Q: Before any replacement, I'd like to understand the starting design and how it sits. These are the sequences, numbered sequentially along each chain.
Target: MTRTGSCFCGAVTYRIKTEVFGARSCHCSRCRKAFSAQASAYALVQPGSFSWVSGEEYLSVFPPEGPASKAFCRICGSALCGIYEGEVHGITLGCLNEDEGIELKAHIFTGSKAAWEDLPAGVPKFEEFPPDLQLITKP
Starting nanobody: EVQLVESGGGLVQAGGSLRLFCAASGFTLSRSLVAWLRQAPGKRREWVALIDWFGDKYYADSVKDRFTISRDNAKNTVSLQMNSLKPEDTAIYFCARLGKLLEMLWGQGTQVTVSS

Here is the predicted structure of the unmutated complex.
Amino acid sequence: MTRTGSCFCGAVTYRIKTEVFGARSCHCSRCRKAFSAQASAYALVQPGSFSWVSGEEYLSVFPPEGPASKAFCRICGSALCGIYEGEVHGITLGCLNEDEGIELKAHIFTGSKAAWEDLPAGVPKFEEFPPDLQLITKP
Amino acid sequence: EVQLVESGGGLVQAGGSLRLFCAASGFTLSRSLVAWLRQAPGKRREWVALIDWFGDKYYADSVKDRFTISRDNAKNTVSLQMNSLKPEDTAIYFCARLGKLLEMLWGQGTQVTVSS
């Protein structure tokens, strides 16, 4: 299944050729600060599935060096994806244009949630990582 | 080529201690999410200790306060100090790294047997 994504201002766009997997929310304090929300919402992509379509020159990454970074549009601030060892390994769900058929596998790090959040019902919740890491790491 | 090799397993009496080591070649562990998992006979392989990309450490409830995960960047190793061992800790222990595809790169495992 092919999906497309874009930042809020539309300057940065991408395509994903195969289905995303391991969709989850993470409620840890790092994710809350990095995405300015109660949690991140994130899914993984298969190697070779992701390509930038337009606007790659408007990306900034944080941290600028290291094994893992967040890439965001420096025009509008939208966080688009995670980069691991130089390649996109996952995307933020909020920037997807075609969001049907994606189901969250878990809410993780719910033990570190913001005090003002009420957790959604209907999805497995874990205070930290799931006991079986493959729940969020395998298709 | 990337590899993980576990060592330090053995037979120990209940209440004893053991230290496991995981050595990496072909990549650095300092910027990796690394987990110790165990598999007892007839049970699923589940993580017991984990150190993430930022150095934060996590433990399963069953080992909390008894096991300590540590990373030695100079030796490119991760270790698991296991104290106050119980017979239910008997298992094959695996070191694993989440890779670029979030696949688990595994070693062969090291047997830990705790006798009563």

A: The target is a bacterial CENP-V/GFA domain-containing protein. Everything here, poses and outcomes alike, comes from structure prediction; nobody has measured binding. In the modelled complex, the nanobody's CDR2 meets a basic spot, with D52 and D56 forming salt bridges to target R30 and F54 packing on it. Beside them, binder Y58, L50 and framework W47 cover a greasy patch around target F129, while R31 in CDR1 rests on target P67. In CDR3, K100 pairs with target E87, the backbone of L98 hydrogen-bonds to target Y84, and L101 and L102 lie against target P47, L44 and T137.

Q: Could K100G, in CDR3, boost the binder's affinity for the target?

A: No, it is predicted to weaken binding, so the starting design remains the running best. K100 packs on target Y84 and E87 and forms a salt bridge with E87. The model settles on no reliable pose for G100, so its new contacts can't be read. A plausible reason is charge: glycine has no side chain with which to answer the acidic E87.

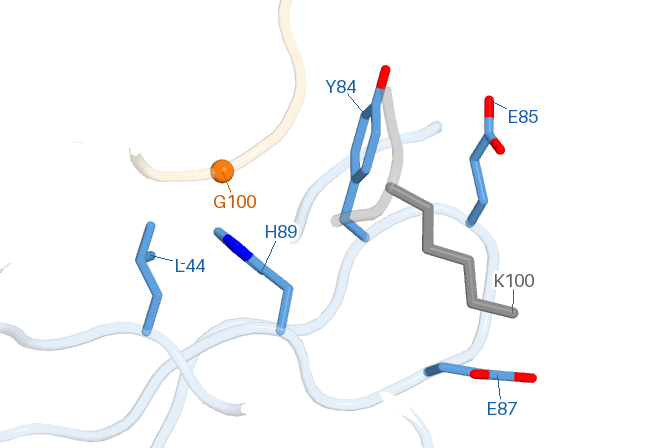
K100G with the variant laid onto the earlier design's pose, near target Y84, E85 and E87 (old side chain gray, new one orange, target residues blue). Each close-up shows one of several predicted models, with close polar atoms joined by dashes; some don't hold up in repeat predictions, and the text doesn't count them.

Q: I only have budget for variants that improve binding. Does F54Y+L101G+L102S qualify? It combines one CDR2 replacement with two in CDR3.

A: It qualifies: predicted binding goes up, and all three replacements carry forward into the new running best. Y54 still packs on target R30, as F54 did. G101 and S102 make only glancing contacts where the leucines had packed on P47, L44 and T137. Elsewhere, L98 now packs on target Y84, while K100 no longer does. These contacts don't clearly explain the gain, and since the three came together, none can claim it.

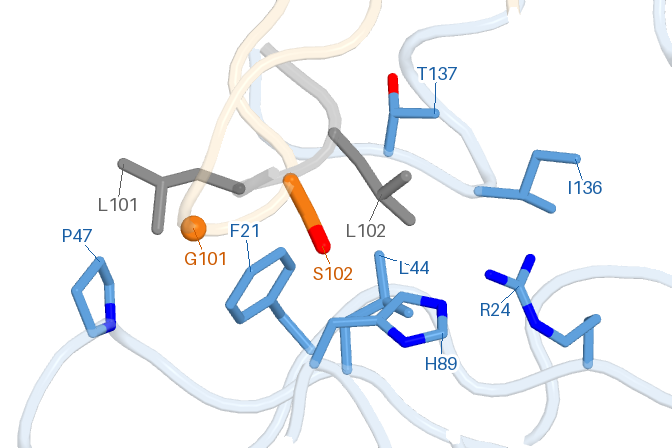
L101G and L102S in CDR3, near target L44, P47 and T137.

Q: I would like to ask, if you don't mind, whether Y58M is bad news for binding. This is the CDR2 tyrosine near target F129.

A: Yes, it's bad news by the model's reckoning, and the running best keeps Y58. M58 still packs on target F109 and F129, just as the tyrosine does, but K100 loses its packing on E87. Perhaps the flexible methionine chain fills this patch less well than an aromatic ring, though the contacts at the position itself show no difference.

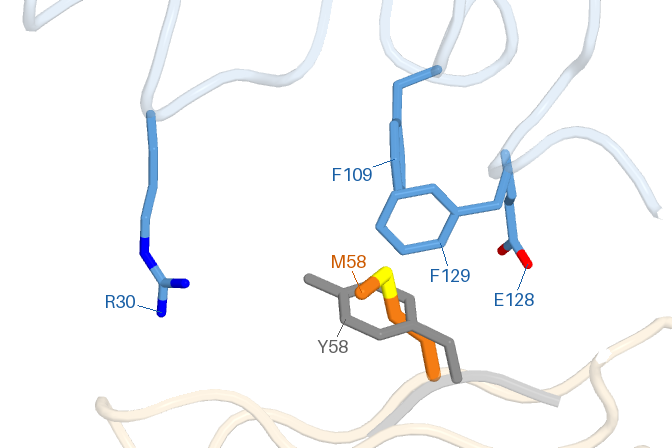
Y58M in CDR2, near target R30, F109, E128 and F129.

Q: Could D52G, another CDR2 replacement, boost affinity?

A: No, the model expects weaker binding, and D52 stays. In the running best D52 only grazes target R30, but G52 has no steady contact at all. S102 gains a hydrogen bond to target Q46 and packing on P139, while L98 loses its packing on Y84. The likely cost is the loss of a negative charge beside a basic residue, which the new S102 contacts don't seem to repay.

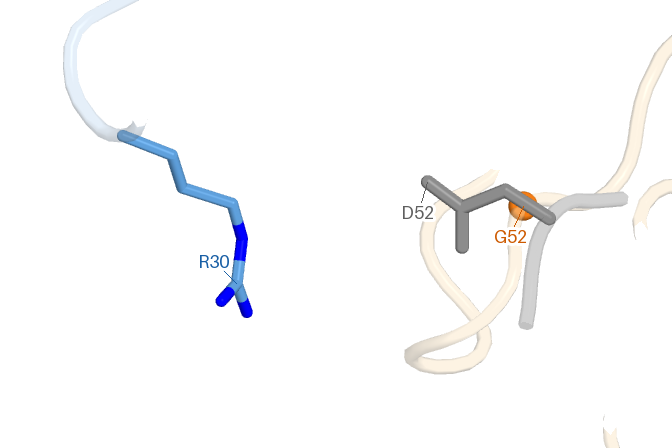
D52G in CDR2, near target R30.

Q: Budget again: does L98I, in CDR3, qualify as an improvement?

A: It doesn't; predicted binding goes down, and L98 is kept. The backbone of residue 98 hydrogen-bonds to target Y84 either way. What disappears is the side chain's packing on Y84. Isoleucine is about as greasy as leucine, so the difference probably lies in its shape, which branches closer to the backbone.

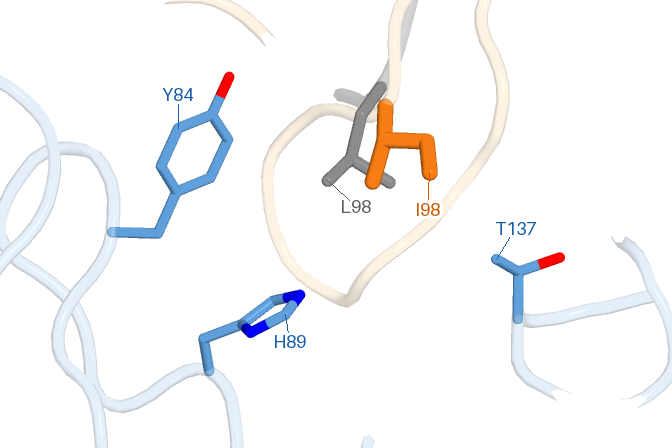
L98I in CDR3, near target Y84, H89 and T137.

Q: May I ask whether W53S+Y54N+G101D is bad news? That is two polar replacements in CDR2 and an acidic one in CDR3.

A: Yes, and seriously so: the model expects a large loss, and the running best is unchanged. W53 packs on target P67, A68 and Y84, Y54 packs on R30, and G101 lightly touches V45, P47 and E87. The variant has no dependable pose, so none of its contacts can be trusted. Swapping two aromatic side chains for small polar ones may well be part of the problem, but the trio can't be separated.

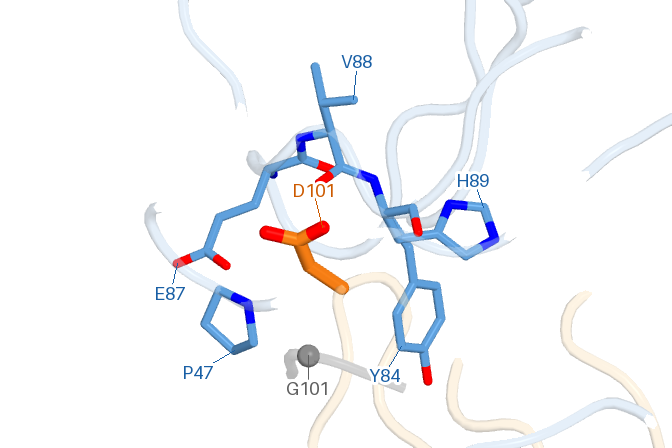
G101D with the variant laid onto the earlier design's pose, near target P47, Y84 and E87.

Q: Could W53L+S102D, one replacement in CDR2 and one in CDR3, boost affinity?

A: No, predicted binding drops by a wide margin, and neither replacement is kept. L53 holds on to target Y84 but gives up P67 and A68. D102 makes only light contact with Q46, T137 and K138. Y58 gains packing on E128, and L98 shifts its packing from Y84 to L133. Leucine is smaller than tryptophan and covers less surface, a likely contributor, although the effect of D102 can't be separated from it.

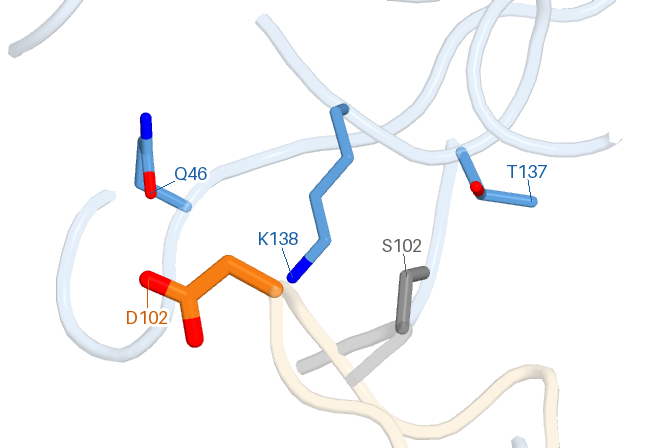
S102D with the old binder laid onto the new pose, near target Q46, T137 and K138.

Q: Does L33F+L50I qualify for my budget? The first is in CDR1, the second in CDR2.

A: It qualifies; predicted binding goes up, and both replacements join the running best. L33 only brushes target Y84, whereas F33 packs on F129. I50 keeps the packing on F129 and L133 that L50 had. The side chain of W47 also gains a hydrogen bond to the backbone of F129. A larger aromatic side chain reaching the greasy patch is a reasonable explanation, but the two arrive together, so neither can be credited alone.

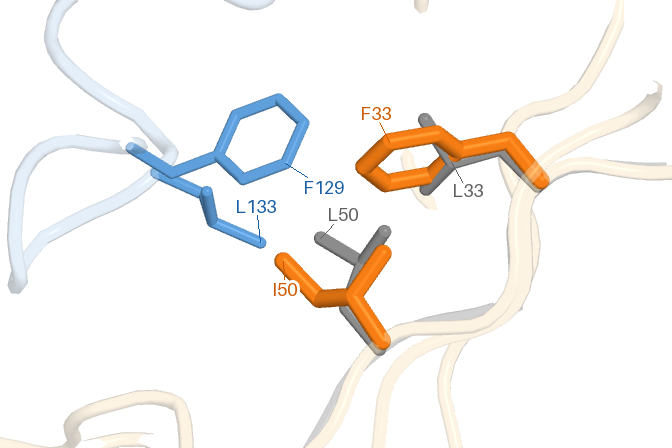
L33F and L50I, near target F129 and L133.

Q: Now Y58L, at the CDR2 position where methionine was tried. Is it bad news for binding?

A: No, it's good news in the prediction, and L58 enters the running best. Y58 hydrogen-bonds to target R30 and packs on F109 and F129. L58 gives up that hydrogen bond but packs on F109, F129 and also E128, while I50 loses its contact with L133. Perhaps compact, greasy leucine fits this patch more snugly; M58, tried in an earlier background, gained no contact with E128.

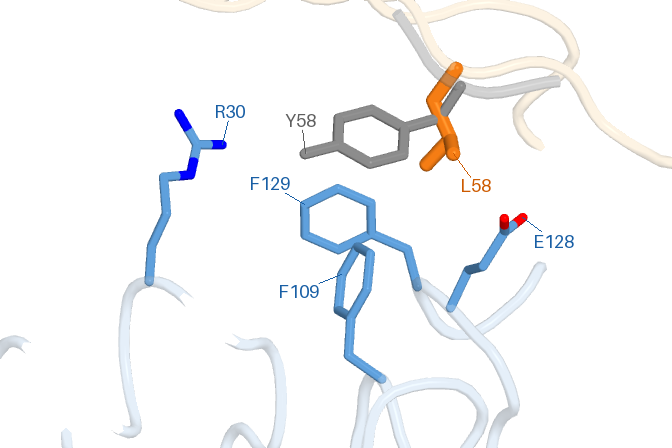
Y58L in CDR2, near target R30, F109, E128 and F129.

Q: Could S32V+K100Y+G101S boost affinity? That touches CDR1 once and CDR3 twice.

A: No, the model predicts a heavy loss of binding, and the running best stands. S32 barely meets target Y84, K100 packs on E87, and G101 shares a backbone-to-backbone hydrogen bond with Y84. The variant yields no trustworthy pose, so its contacts are unknown. Losing the lysine's positive charge near E87 is one plausible cause among three changes.

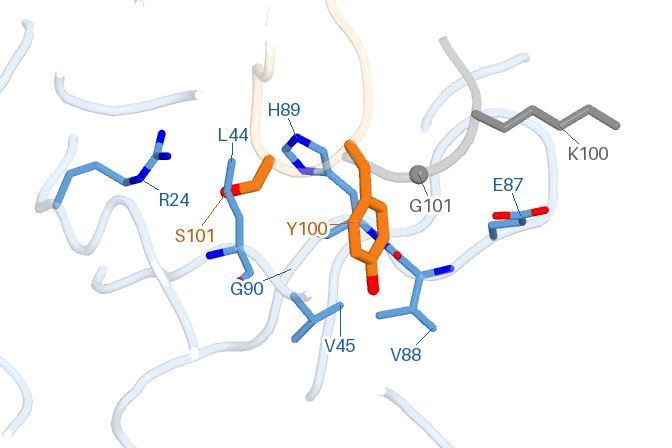
K100Y and G101S with the variant laid onto the earlier design's pose, near target V45, E87 and H89.

Q: Does L58H, back at that CDR2 position, qualify?

A: It doesn't; predicted binding goes down, and L58 remains. H58 still packs on target F109 and F129 but loses E128. I50 regains L133, yet in CDR3 L98 loses H89, G101 loses its backbone bond with Y84, and S102 loses its hydrogen bond to the backbone of V45. Histidine is more polar than leucine, which probably suits this greasy patch less.

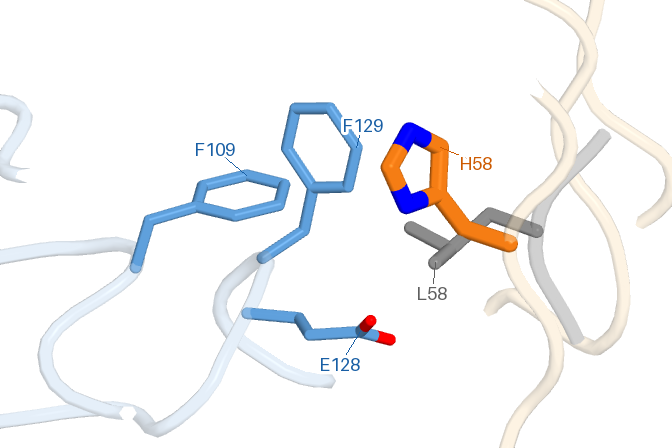
L58H in CDR2, near target F109, E128 and F129.

Q: K100G once more, but now on the current running best. Is it bad news here?

A: Yes, the predicted loss is large, and K100 stays. The lysine packs on target E87, and G100 again leaves the model without a reliable pose. As a single replacement, it points to position 100 itself, and the missing positive charge near E87 remains the likeliest reason.

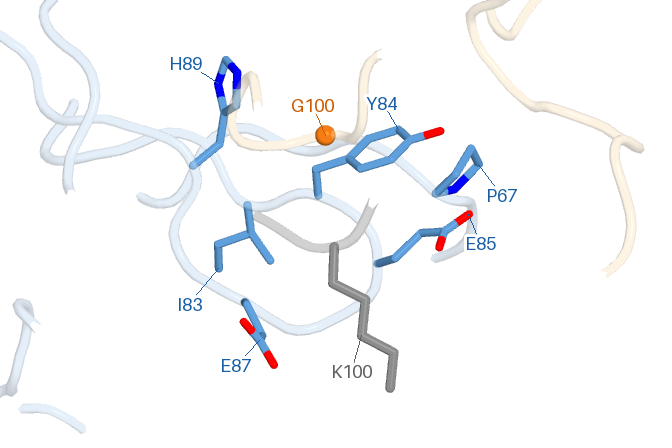
K100G with the variant laid onto the earlier design's pose, near target Y84, E85 and E87.

Q: Could F33V+Y54K, in CDR1 and CDR2, boost affinity?

A: No, much weaker binding is predicted, and both residues stay as they were. V33 merely brushes target Y84 instead of packing on F129, and K54 puts a positive charge close to R30. The salt bridges from D52 to R30 and from R97 to E85 vanish, as does L98's packing on Y84. New contacts from R31 to Y84 and from S102 to F21 and P139 don't make up for it. Repulsion between like charges is a likely factor, with the smaller V33 possibly adding to it.

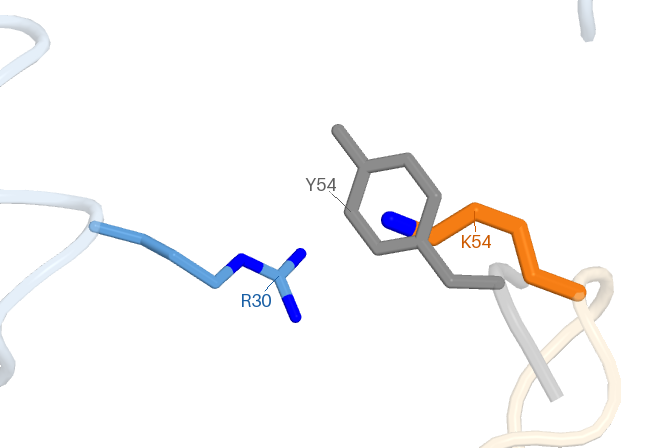
Y54K in CDR2, near target R30.

Q: Does R31Y+F33D+D52S qualify? Two of these are in CDR1, one in CDR2.

A: It doesn't; predicted binding falls sharply, and nothing carries forward. R31 packs on target P67, F33 packs on F129, and D52 forms a salt bridge with R30. No reliable pose emerges for the variant. Placing a charged aspartate at the greasy F129 contact and removing the charge at 52 both look unfavorable, but their shares can't be told apart.

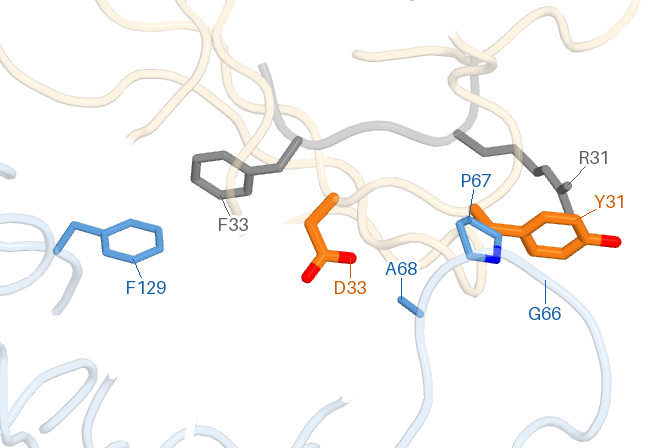
R31Y and F33D in CDR1, near target P67 and F129.

Q: Is Y54E+Y59N+G101M bad news? It makes two replacements in CDR2 and one in CDR3.

A: Yes, the model predicts a large drop, so the running best holds. E54 does form a salt bridge with target R30, and N59 touches E128 as lightly as Y59 did. M101 packs on P47, but the backbone bond between G101 and Y84 is gone, along with L98's packing on H89 and S102's contacts with L44 and the V45 backbone. Bulk at 101 may disturb how CDR3 sits, though the three replacements can't be untangled.

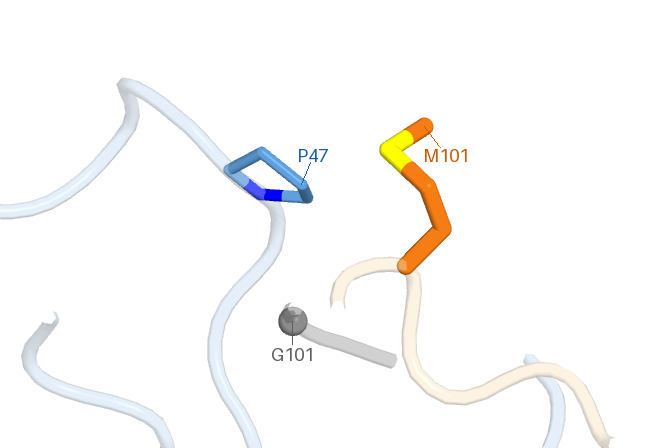
G101M with the old binder laid onto the new pose, near target P47.

Q: Which design is the overall best, then?

A: The one that carries L33F, L50I, F54Y, Y58L, L101G and L102S. Its predicted binding is far better than the starting design's, and its modelled interface is confident.
Best design: EVQLVESGGGLVQAGGSLRLFCAASGFTLSRSFVAWLRQAPGKRREWVAIIDWYGDKLYADSVKDRFTISRDNAKNTVSLQMNSLKPEDTAIYFCARLGKGSEMLWGQGTQVTVSS

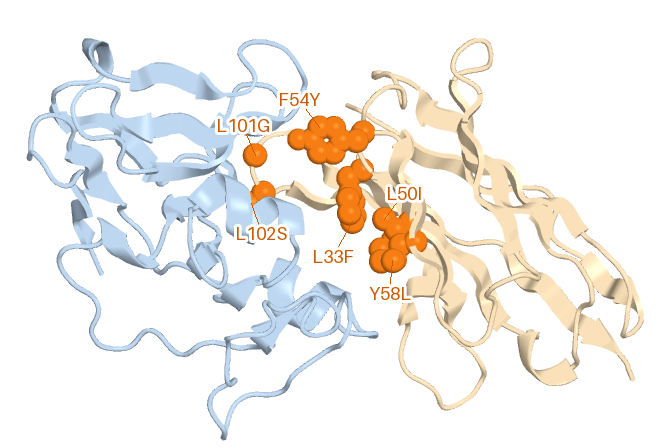
The whole final complex, with the target pale blue, the binder pale orange, and the side chains that differ from the start shown as orange spheres.

Q: So what does this target want from a binder?

A: The predictions favor negative charge facing target R30: D52 and D56 both pair with it, and removing D52 alone is predicted to hurt. Next to them, position 54 seems to suit an aromatic side chain; lysine, asparagine and glutamate there all appeared in losing combinations, so that lesson is tentative. Around F129, greasy side chains do best in the model. Leucine at 58 beats tyrosine and histidine, methionine lost to tyrosine, and F33 and I50 arrived together in a predicted gain. W53 covers P67, A68 and Y84, and its smaller replacements appeared only in combinations that lost badly.

In CDR3, the predictions favor keeping a positive charge at 100 to face E87, since glycine fails there twice on its own. They also favor leucine at 98, where even isoleucine carries a predicted cost. Small residues at 101 and 102 belong to the best design, and the bulkier or acidic ones tried there later came only in losing groups, so avoiding them is sensible but not proven. Above all, the predictions advise against positive charge near R30 and against trading the greasy contacts at F129 for polar ones.